User: The target is UPF0225 protein YchJ from Flavobacteriales, perhaps only one domain of it, and the binder is a minibinder of 64 residues. These are the starting sequences.

Target: MAHKNIHTVITPEQLMRSRYSAFVLADVDYLQLSQHSSQRLSKKEAKELKLWTKSVTWIRLEVLQTTQGLEDLETGRVEFKAHYLENSRLQVIHENSKFCKENGHWVYLEAI
Starting binder: MSFNLRKSKEAARNMTLEEARAAYRSQLRKVRRRGKKGSEKTRREKRQLRSDFIIYLFFYRSSQ

Here is the predicted structure of the unmutated complex.
Amino acid sequence: MAHKNIHTVITPEQLMRSRYSAFVLADVDYLQLSQHSSQRLSKKEAKELKLWTKSVTWIRLEVLQTTQGLEDLETGRVEFKAHYLENSRLQVIHENSKFCKENGHWVYLEAI
Amino acid sequence: MSFNLRKSKEAARNMTLEEARAAYRSQLRKVRRRGKKGSEKTRREKRQLRSDFIIYLFFYRSSQ
């Protein structure tokens, strides 16, 4: 399963899709592993993440556009929509996320 | 500082990670202090704060 083996992830889009799967499965360890090290969660924050992702129902992920950085071959961007239910209401995250390589594998860096 | 990061991406972009953590912890303490322990209202407020914080951390945070 891609979300349990980050080294099989070779593109920013694959990383985004693997992180979506990790949210669906409440795999907090994978979400930490695939996050840039500057954003490491405390133990309490990881518990909050697990509580939150278990409280929502993910519907689908739409990947809209992908690019790989021209100035730094080890960065990339993925524009996406992620649809989920929270408190029985439809929510949509529409973002353009920047990814980079850290220690030989792709990680989420920030929103653009 | 409003902790409604989901409604204002511009506000989220102007916040450092540590400012966001501090704001979340502060708002959570206020909800716990003023809320009736175990009430559905207090549980709902905590869930909303958690949602906003997690969404910020994983989707909206920017280091601009």

What does the site on the target look like?

Reply: It is a greasy patch ringed by acids. The target's helices supply F23, L49, L51 and W52 along with the acidic E45 and E48. Its strands add F80 and I93, with E86, E95 and E110 nearby, and its loops add Q35, Q39 and L41. The starting binder lays helix 3 over the greasy part, with F58 and F59 among the residues packing there, while its R6, K9, R21 and R50 form salt bridges with target acids. All of this, the structures and the rankings alike, is computed from modelled interfaces; none of it has been measured.

User: The first round makes two mutations in the binder's helix 3: K to I at position 46 and F to M at position 58. How does the pair do?

Reply: It ranks higher than the start and becomes the current lead. Binder residue 46 has no steady contact with the target before or after, so the contacts say nothing about its share. F58 packs against F23, Q35, L41 and L49 of the target; M58 keeps F23, L41 and L49. The neighbouring L57 now packs on L41 and E45, while R61 loses a hydrogen bond to the backbone of L109. Methionine is also nonpolar, which probably lets it stay in this greasy pocket, but the two mutations came together and the gain can't be assigned to either.

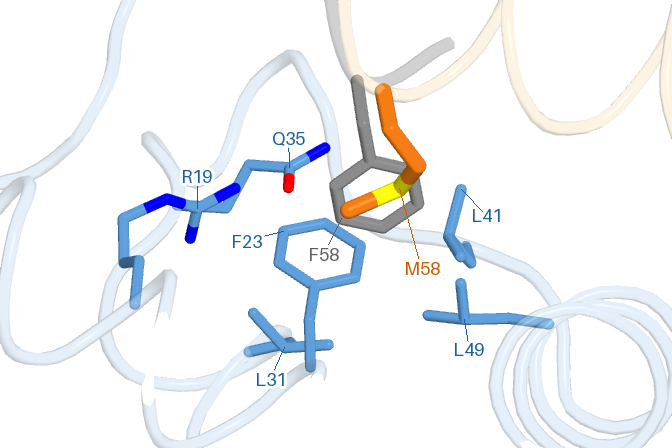
F to M at position 58 of the binder, with the old side chain in gray, the new one in orange and target residues including F23, L41 and L49 in blue. The close-ups each come from a single predicted structure, whose polar contacts are dashed; the text counts only contacts that most of the models share.

User: On that lead, the next round changes K to P at position 9, in helix 1, and S to Y at position 51, in helix 3. What happens?

Reply: The double mutant is predicted to bind better, and it takes over as the current lead. K9 had a salt bridge with E95 and a hydrogen bond to the backbone of H94; P9 has no steady contact. The binder's R13 now bonds to the H94 backbone and packs on E95, giving up its bond to the backbone of I112. S51 made hydrogen bonds to W52 and E86, whereas Y51 packs on L51, W52 and S55. A plausible reason for the gain is that an aromatic ring covers more of this surface than a small serine, though the round doesn't separate the two mutations.

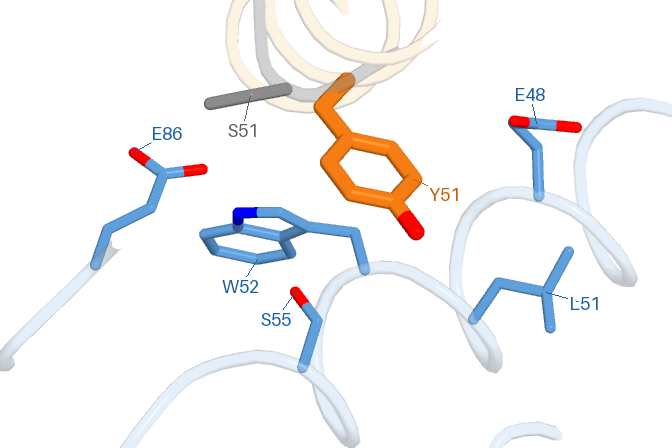
S to Y at position 51 of the binder, beside target residues L51, W52, S55 and E86.

User: Now the end of helix 3 and the loop after it: Y to L at position 60 and R to A at position 61. Does the lead hold?

Reply: Yes, because this variant ranks far lower. In the current lead, Y60 packs on the target's E95. R61 packs on Q39, bonds to both its side chain and its backbone, and pairs backbone to backbone with A111. The model of the variant settles on no dependable placement, so it has no new contacts worth reading. Alanine can't replace arginine's polar, charged side chain, which may be part of the problem, but the loss belongs to the pair.

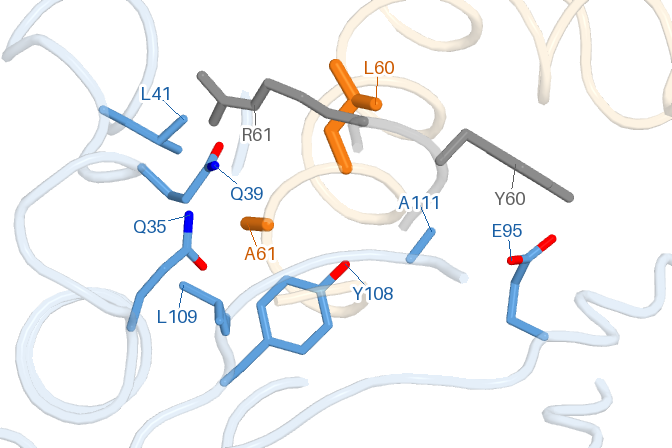
Y to L at position 60 and R to A at position 61, laid onto the earlier design's pose, near target residues Q39, E95 and A111.

User: What if R to A at position 61 is combined with S to P at position 62 instead, leaving Y60 alone?

Reply: That ranks lower too, though not by as wide a margin, and the lead stays. A61 keeps only a backbone hydrogen bond to Q39; the arginine side chain's contacts with Q39 and the backbone pairing with A111 are gone. S62 only grazes E110 and A111, and P62 does little more against Q39 and E110. R6 gains a hydrogen bond to Y84, but R13 no longer packs on E95. Losing arginine's polar reach toward Q39 is a likely contributor, with the proline's share still open.

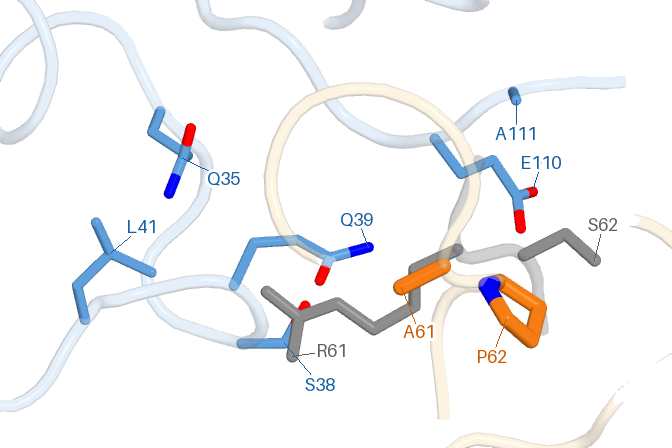
R to A at position 61 and S to P at position 62, with target residues Q39, E110 and A111.

User: Back in helix 3, consider R to M at position 50 with I to V at position 55. Does either side chain matter?

Reply: The pair is predicted to bind about as well as the current lead, which is kept. R50 packs on the target's E48, and so does M50. I55 packs on W52, and so does V55. Since valine is simply a smaller nonpolar side chain, it presumably does the same job against the tryptophan. No clear benefit shows from having a positive charge at position 50 in this setting.

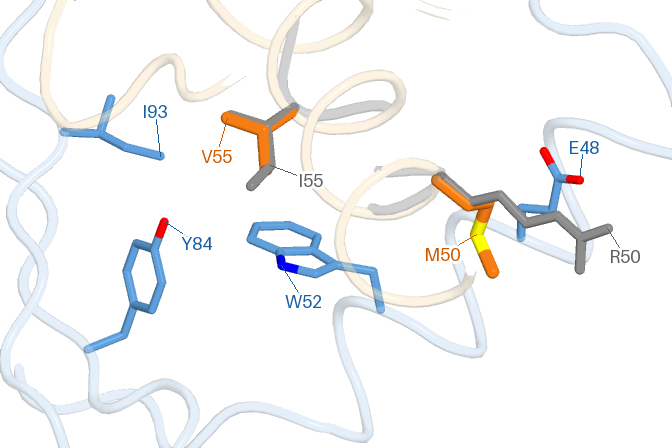
R to M at position 50 and I to V at position 55, next to target residues E48 and W52.

User: The next round pairs that same I to V at position 55 with S to P at position 62. Where does it land?

Reply: Level with the current lead, so nothing is carried forward. V55 again packs on W52 as I55 did. P62 lightly touches Q39, E110 and A111, where S62 lightly touched E110 and A111, and S63 now packs on E110. With position 62 so lightly engaged, a small change there would be expected to matter little. It also suggests that the proline alone needn't explain the drop seen when it was paired with A61.

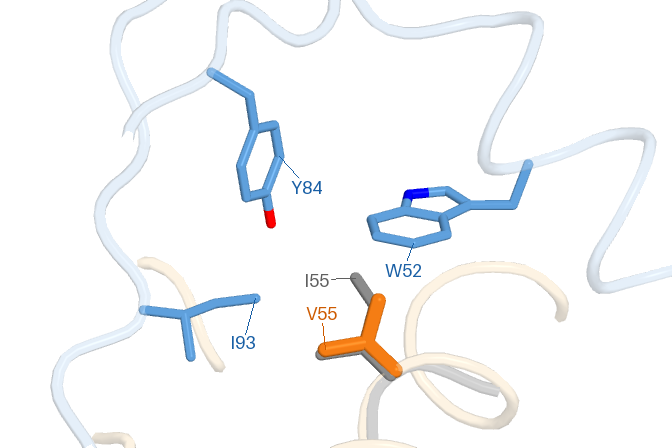
I to V at position 55 of the binder, facing target residues W52 and I93.

User: And I to V at position 55 together with S to A at position 63, in the tail loop?

Reply: There is no meaningful difference in rank, and the lead remains. The contact between residue 55 and W52 survives once more. S63 bonds to E110 through both its backbone and its side chain; A63 has no hydroxyl group, so only the backbone bond is left. That remaining bond may be enough here, since the lost one brings no visible penalty.

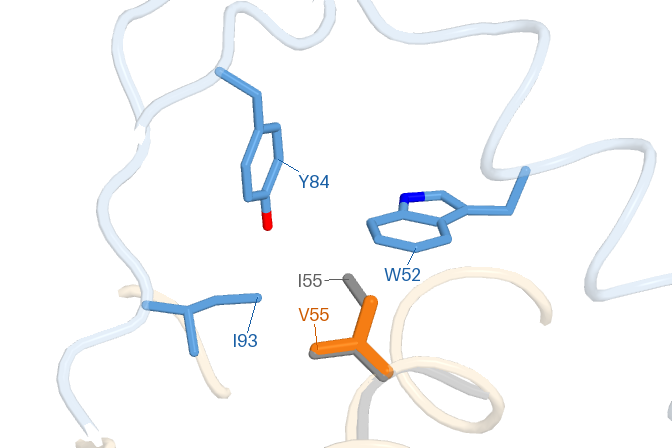
I to V at position 55 in this second pairing, shown with target residues W52, Y84 and I93.

User: Two helix 3 residues shrink in the next round: L to G at position 57 and F to A at position 59. What does the prediction say?

Reply: The variant ranks far lower, and the current lead stands. L57 packs on L41 and E45, while F59 sits among F23, W52, F80 and I93, the greasy heart of the target site. Both mutations strip away nonpolar bulk, which probably leaves that area poorly filled. The model gives no trustworthy pose for the variant, so the contacts can't show which loss hurts more.

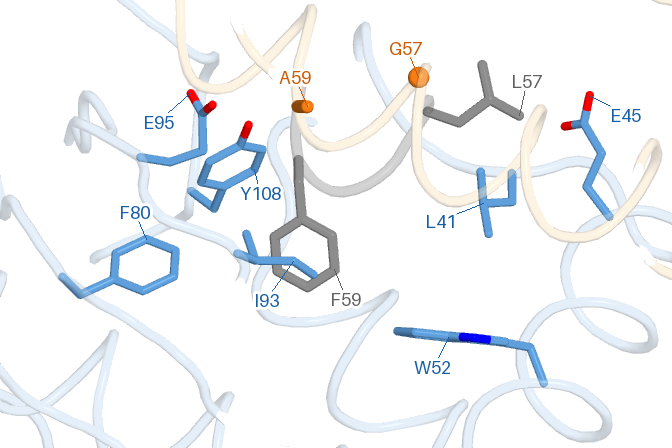
L to G at position 57 and F to A at position 59, laid onto the earlier design's pose, near target residues L41, W52, F80 and I93.

User: How about R to N at position 13, in helix 1, with I to Y at position 55?

Reply: This one is predicted to bind much worse, so it is dropped. R13 has a salt bridge with E95, packs on it and bonds to the backbone of H94; N13 has no steady contact. Y55 still packs on W52 and adds I93, but F59 loses F80, Y60 loses E95 and R61 loses its backbone pairing with A111. Asparagine carries no charge to answer E95, a likely part of the cost. The larger ring at 55 may contribute as well, and the round can't divide the blame.

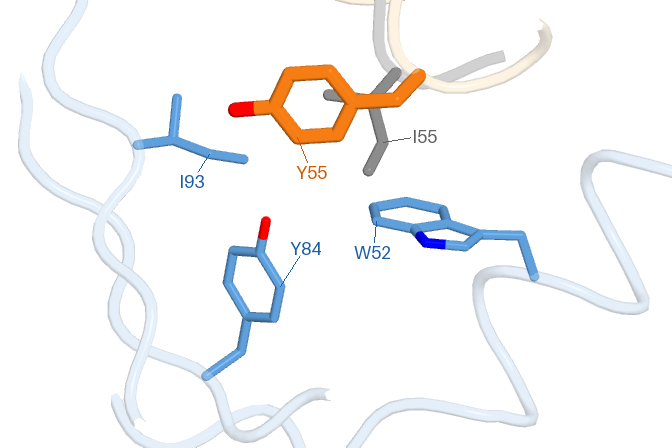
I to Y at position 55 of the binder, beside target residues W52, Y84 and I93.

User: Next come R to N at position 6, in the loop before helix 1, and Y to L at position 51. Is leucine a fair stand-in for the tyrosine?

Reply: Not in this combination, which ranks far lower and leaves the lead unchanged. R6 forms a salt bridge with E86, and N6 has no steady contact. Y51 packs on L51, W52 and S55, but L51 of the binder reaches only W52. R13 also loses its contacts with H94 and E95. The missing charge at position 6 and the missing aromatic ring at 51 are both reasonable suspects, and they can't be separated.

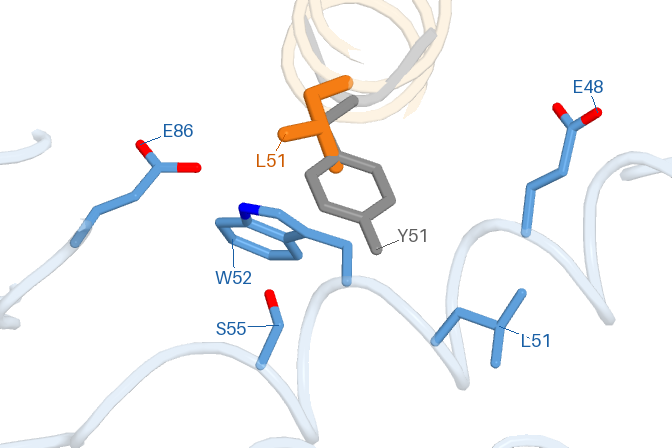
Y to L at position 51 of the binder, against target residues L51, W52 and S55.

User: Then take R to M at position 13 with Y to H at position 51. What changes?

Reply: It ranks lower, by a plain rather than a drastic margin, and isn't kept. M13 abandons E95 and H94 and packs on A111 and I112 instead. H51 packs on W52 and gains a hydrogen bond to E86, but no longer packs on L51 or S55. R50 and Y60 also lose their packing on E48 and E95. The uncharged methionine can't form a salt bridge with E95, which may explain some of the drop; the share due to histidine is unknown.

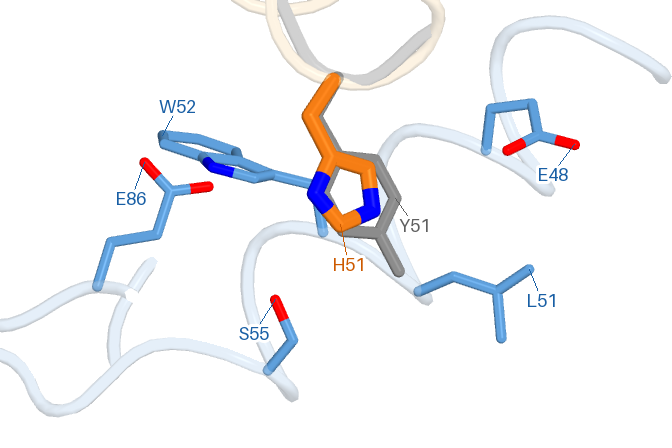
Y to H at position 51 of the binder, with target residues W52, S55 and E86.

User: Helix 3 again: F to M at position 53 and F to H at position 59. Does the interface tolerate them?

Reply: Apparently not, as the variant ranks far lower and the current lead continues. F53 only brushes E45, so it has little contact to lose. F59 is surrounded by F23, W52, F80 and I93. Histidine is aromatic but more polar, probably a poor match for such greasy surroundings. The variant's placement isn't reliable enough to describe new contacts, and F53's mutation can't be cleared entirely.

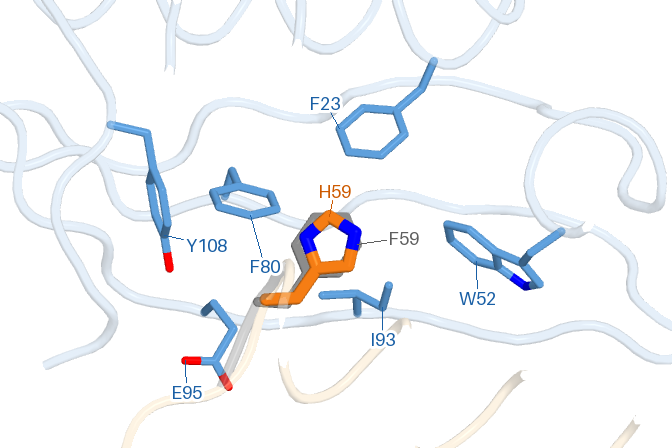
F to H at position 59, laid onto the earlier design's pose, among target residues F23, W52, F80 and I93.

User: What about two arginines at once, R to Q at position 6 and R to M at position 21, in helix 2?

Reply: The double mutant is predicted to bind far worse, and the lead is retained. R6 has a salt bridge with E86 and R21 has one with E45. Neither glutamine nor methionine is charged, so both pairings would be lost, a sensible explanation for the fall. The model doesn't fix the binder in a believable position, and the round doesn't rank the two arginines against each other.

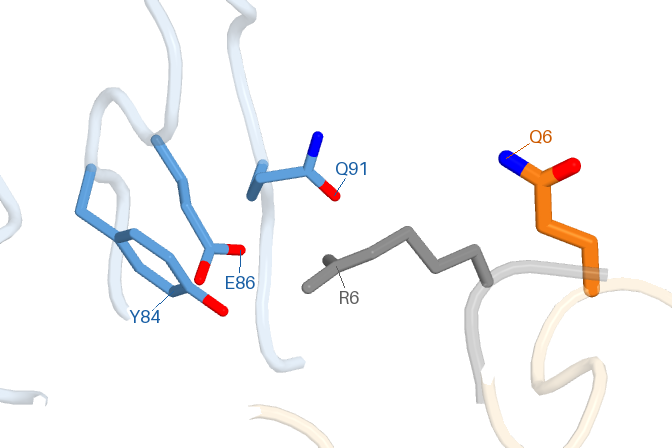
R to Q at position 6, laid onto the earlier design's pose, near target residues Y84, E86 and Q91.

User: Now I to Q at position 54 and Y to N at position 60, both in helix 3?

Reply: They rank far below the current lead, so it stays. I54 packs on E45 and L49, and Y60 packs on E95. Both replacements are more polar and Y60 loses its ring, which likely weakens packing. No new contacts can be read with any confidence, and the damage could come from either position or both.

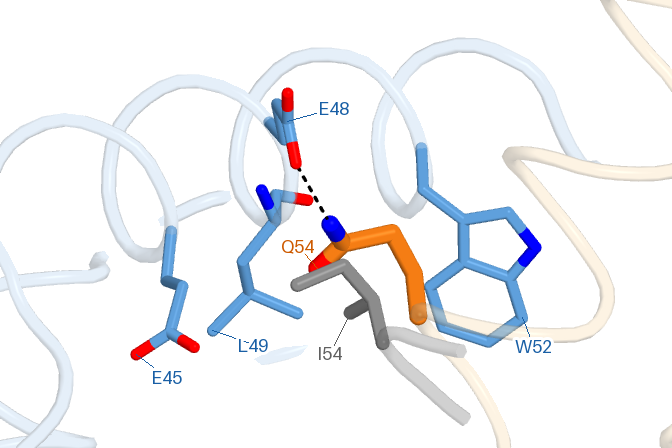
I to Q at position 54 of the binder, next to target residues E45, L49 and W52.

User: If polarity is a concern at 54, how does I to Y there fare, together with Q to F at position 48?

Reply: Also much worse in rank, with no change of lead. Q48 scarcely meets E86 and N87, while I54 packs on E45 and L49. Tyrosine is considerably larger than isoleucine and may not fit the same space, but phenylalanine at 48 is a second possible cause. Again the modelled placement is too uncertain to supply new contacts.

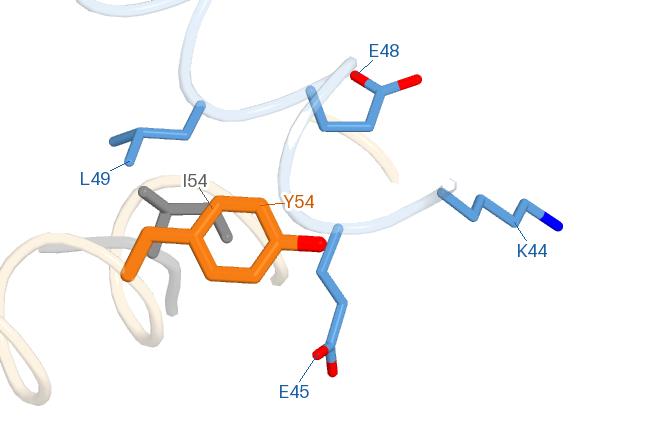
I to Y at position 54 of the binder, beside target residues E45, E48 and L49.

User: Y to L at position 51 returns in the next round, this time with R to F at position 6. Does the new partner help?

Reply: No, the variant still ranks far lower and the lead holds. F6 makes no steady contact in place of R6's salt bridge with E86. Leucine at 51 again packs only on W52, without L51 and S55 of the target. M1 gains a backbone hydrogen bond to Y84, evidently not enough to compensate. A nonpolar ring can't answer the charge on E86, but position 51 changed too, so the cause remains shared.

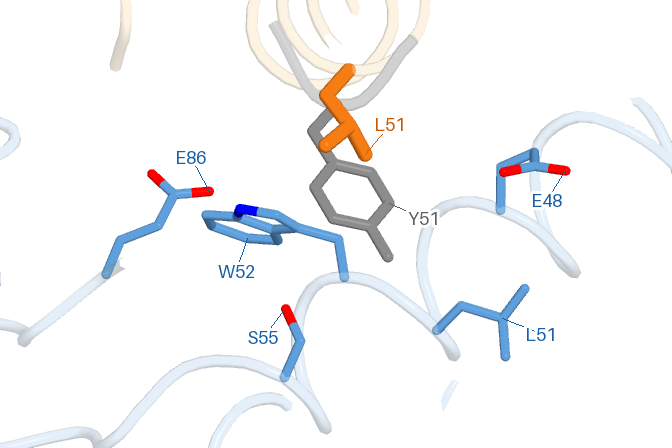
Y to L at position 51 in its second pairing, shown with target residues L51, W52, S55 and E86.

User: And Q to T at position 48 with F to E at position 59?

Reply: That is predicted to bind far worse, leaving the current lead in place. Position 48 has only faint contact with E86 and N87. F59, in contrast, packs on F23, W52, F80 and I93, where a negatively charged glutamate is likely to be unwelcome. The variant has no dependable pose, so this reading rests on what the phenylalanine did before.

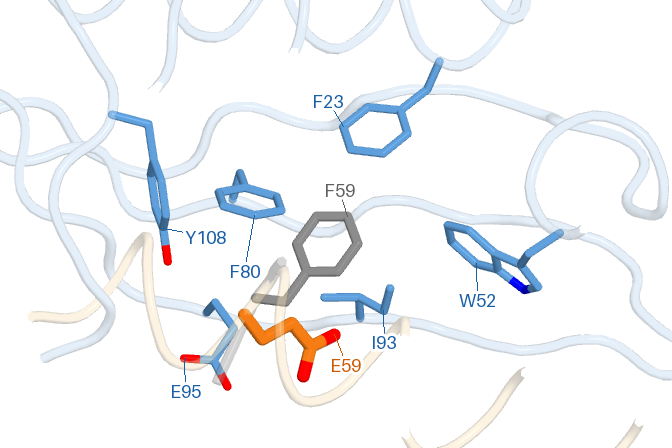
F to E at position 59, laid onto the earlier design's pose, near target residues F23, W52, F80 and I93.

User: In the tail loop, how do R to K at position 61 and S to R at position 62 do together?

Reply: They hold level with the current lead, which isn't replaced. K61 keeps a hydrogen bond to Q39 and the backbone pairing with A111, though it loses arginine's packing on Q39 and bond to that residue's backbone. R62 packs on A111 and bonds to the backbone of I112, more than S62 managed. M58 stops packing on Q35. Lysine keeps the positive charge and polar reach, which may be why this swap is tolerated, although R62 could be offsetting a small loss.

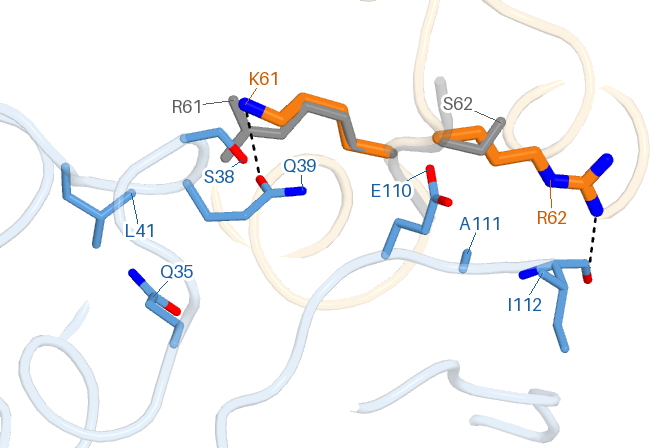
R to K at position 61 and S to R at position 62, with target residues Q39, A111 and I112.

User: With every round told, which design is best?

Reply: The lead set in the second round. It carries I46, M58, P9 and Y51, and it is predicted to bind better than the start.

Best design: MSFNLRKSPEAARNMTLEEARAAYRSQLRKVRRRGKKGSEKTRREIRQLRYDFIIYLMFYRSSQ

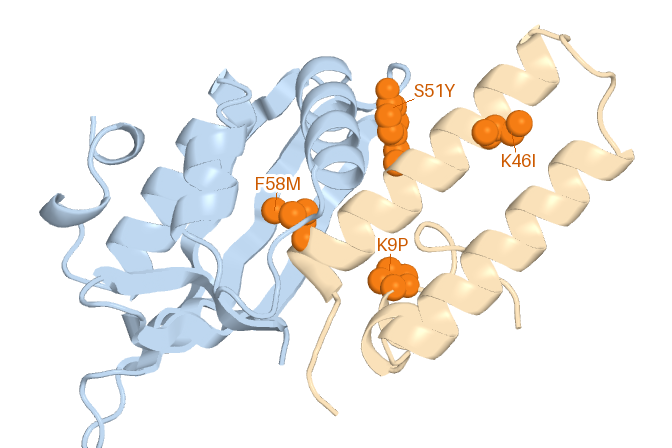
The whole modelled complex, with the target in pale blue, the binder in pale orange and the side chains that differ from the start as orange spheres.

User: So what does this target want from a binder?

Reply: The predictions favor a nonpolar helix face flanked by positive charges. Position 59 gives the most consistent lesson: phenylalanine sits among F23, W52, F80 and I93, and alanine, histidine and glutamate all rank far lower, each with a different partner mutation. Keep a large, greasy aromatic there. Isoleucine at 54 also looks worth keeping, since both glutamine and tyrosine accompany large drops, as does L57, though its only test came alongside the loss of F59. Methionine works at 58 in the best design.

Position 51 favors tyrosine over L51, W52 and S55 of the target; leucine and histidine cover less, but always arrived with the loss of an arginine. At 55, a modest nonpolar side chain is enough: isoleucine and valine are interchangeable against W52, while tyrosine appeared only in a much weaker pair.

Around that core, keep positive charge at R6 for E86, R13 for E95 and R21 for E45. Every variant lacking one of these ranks lower, though never with that change alone. R50 seems less critical, as methionine does equally well beside valine at 55. Y60 is best left packing on E95, with the caution that both its replacements came with another mutation. At 61, use arginine or lysine to reach Q39 and avoid alanine. Positions 62 and 63 are more forgiving. Above all, the predictions advise against putting polar or shrunken side chains into the greasy center, or giving up the arginines that face the target's acids.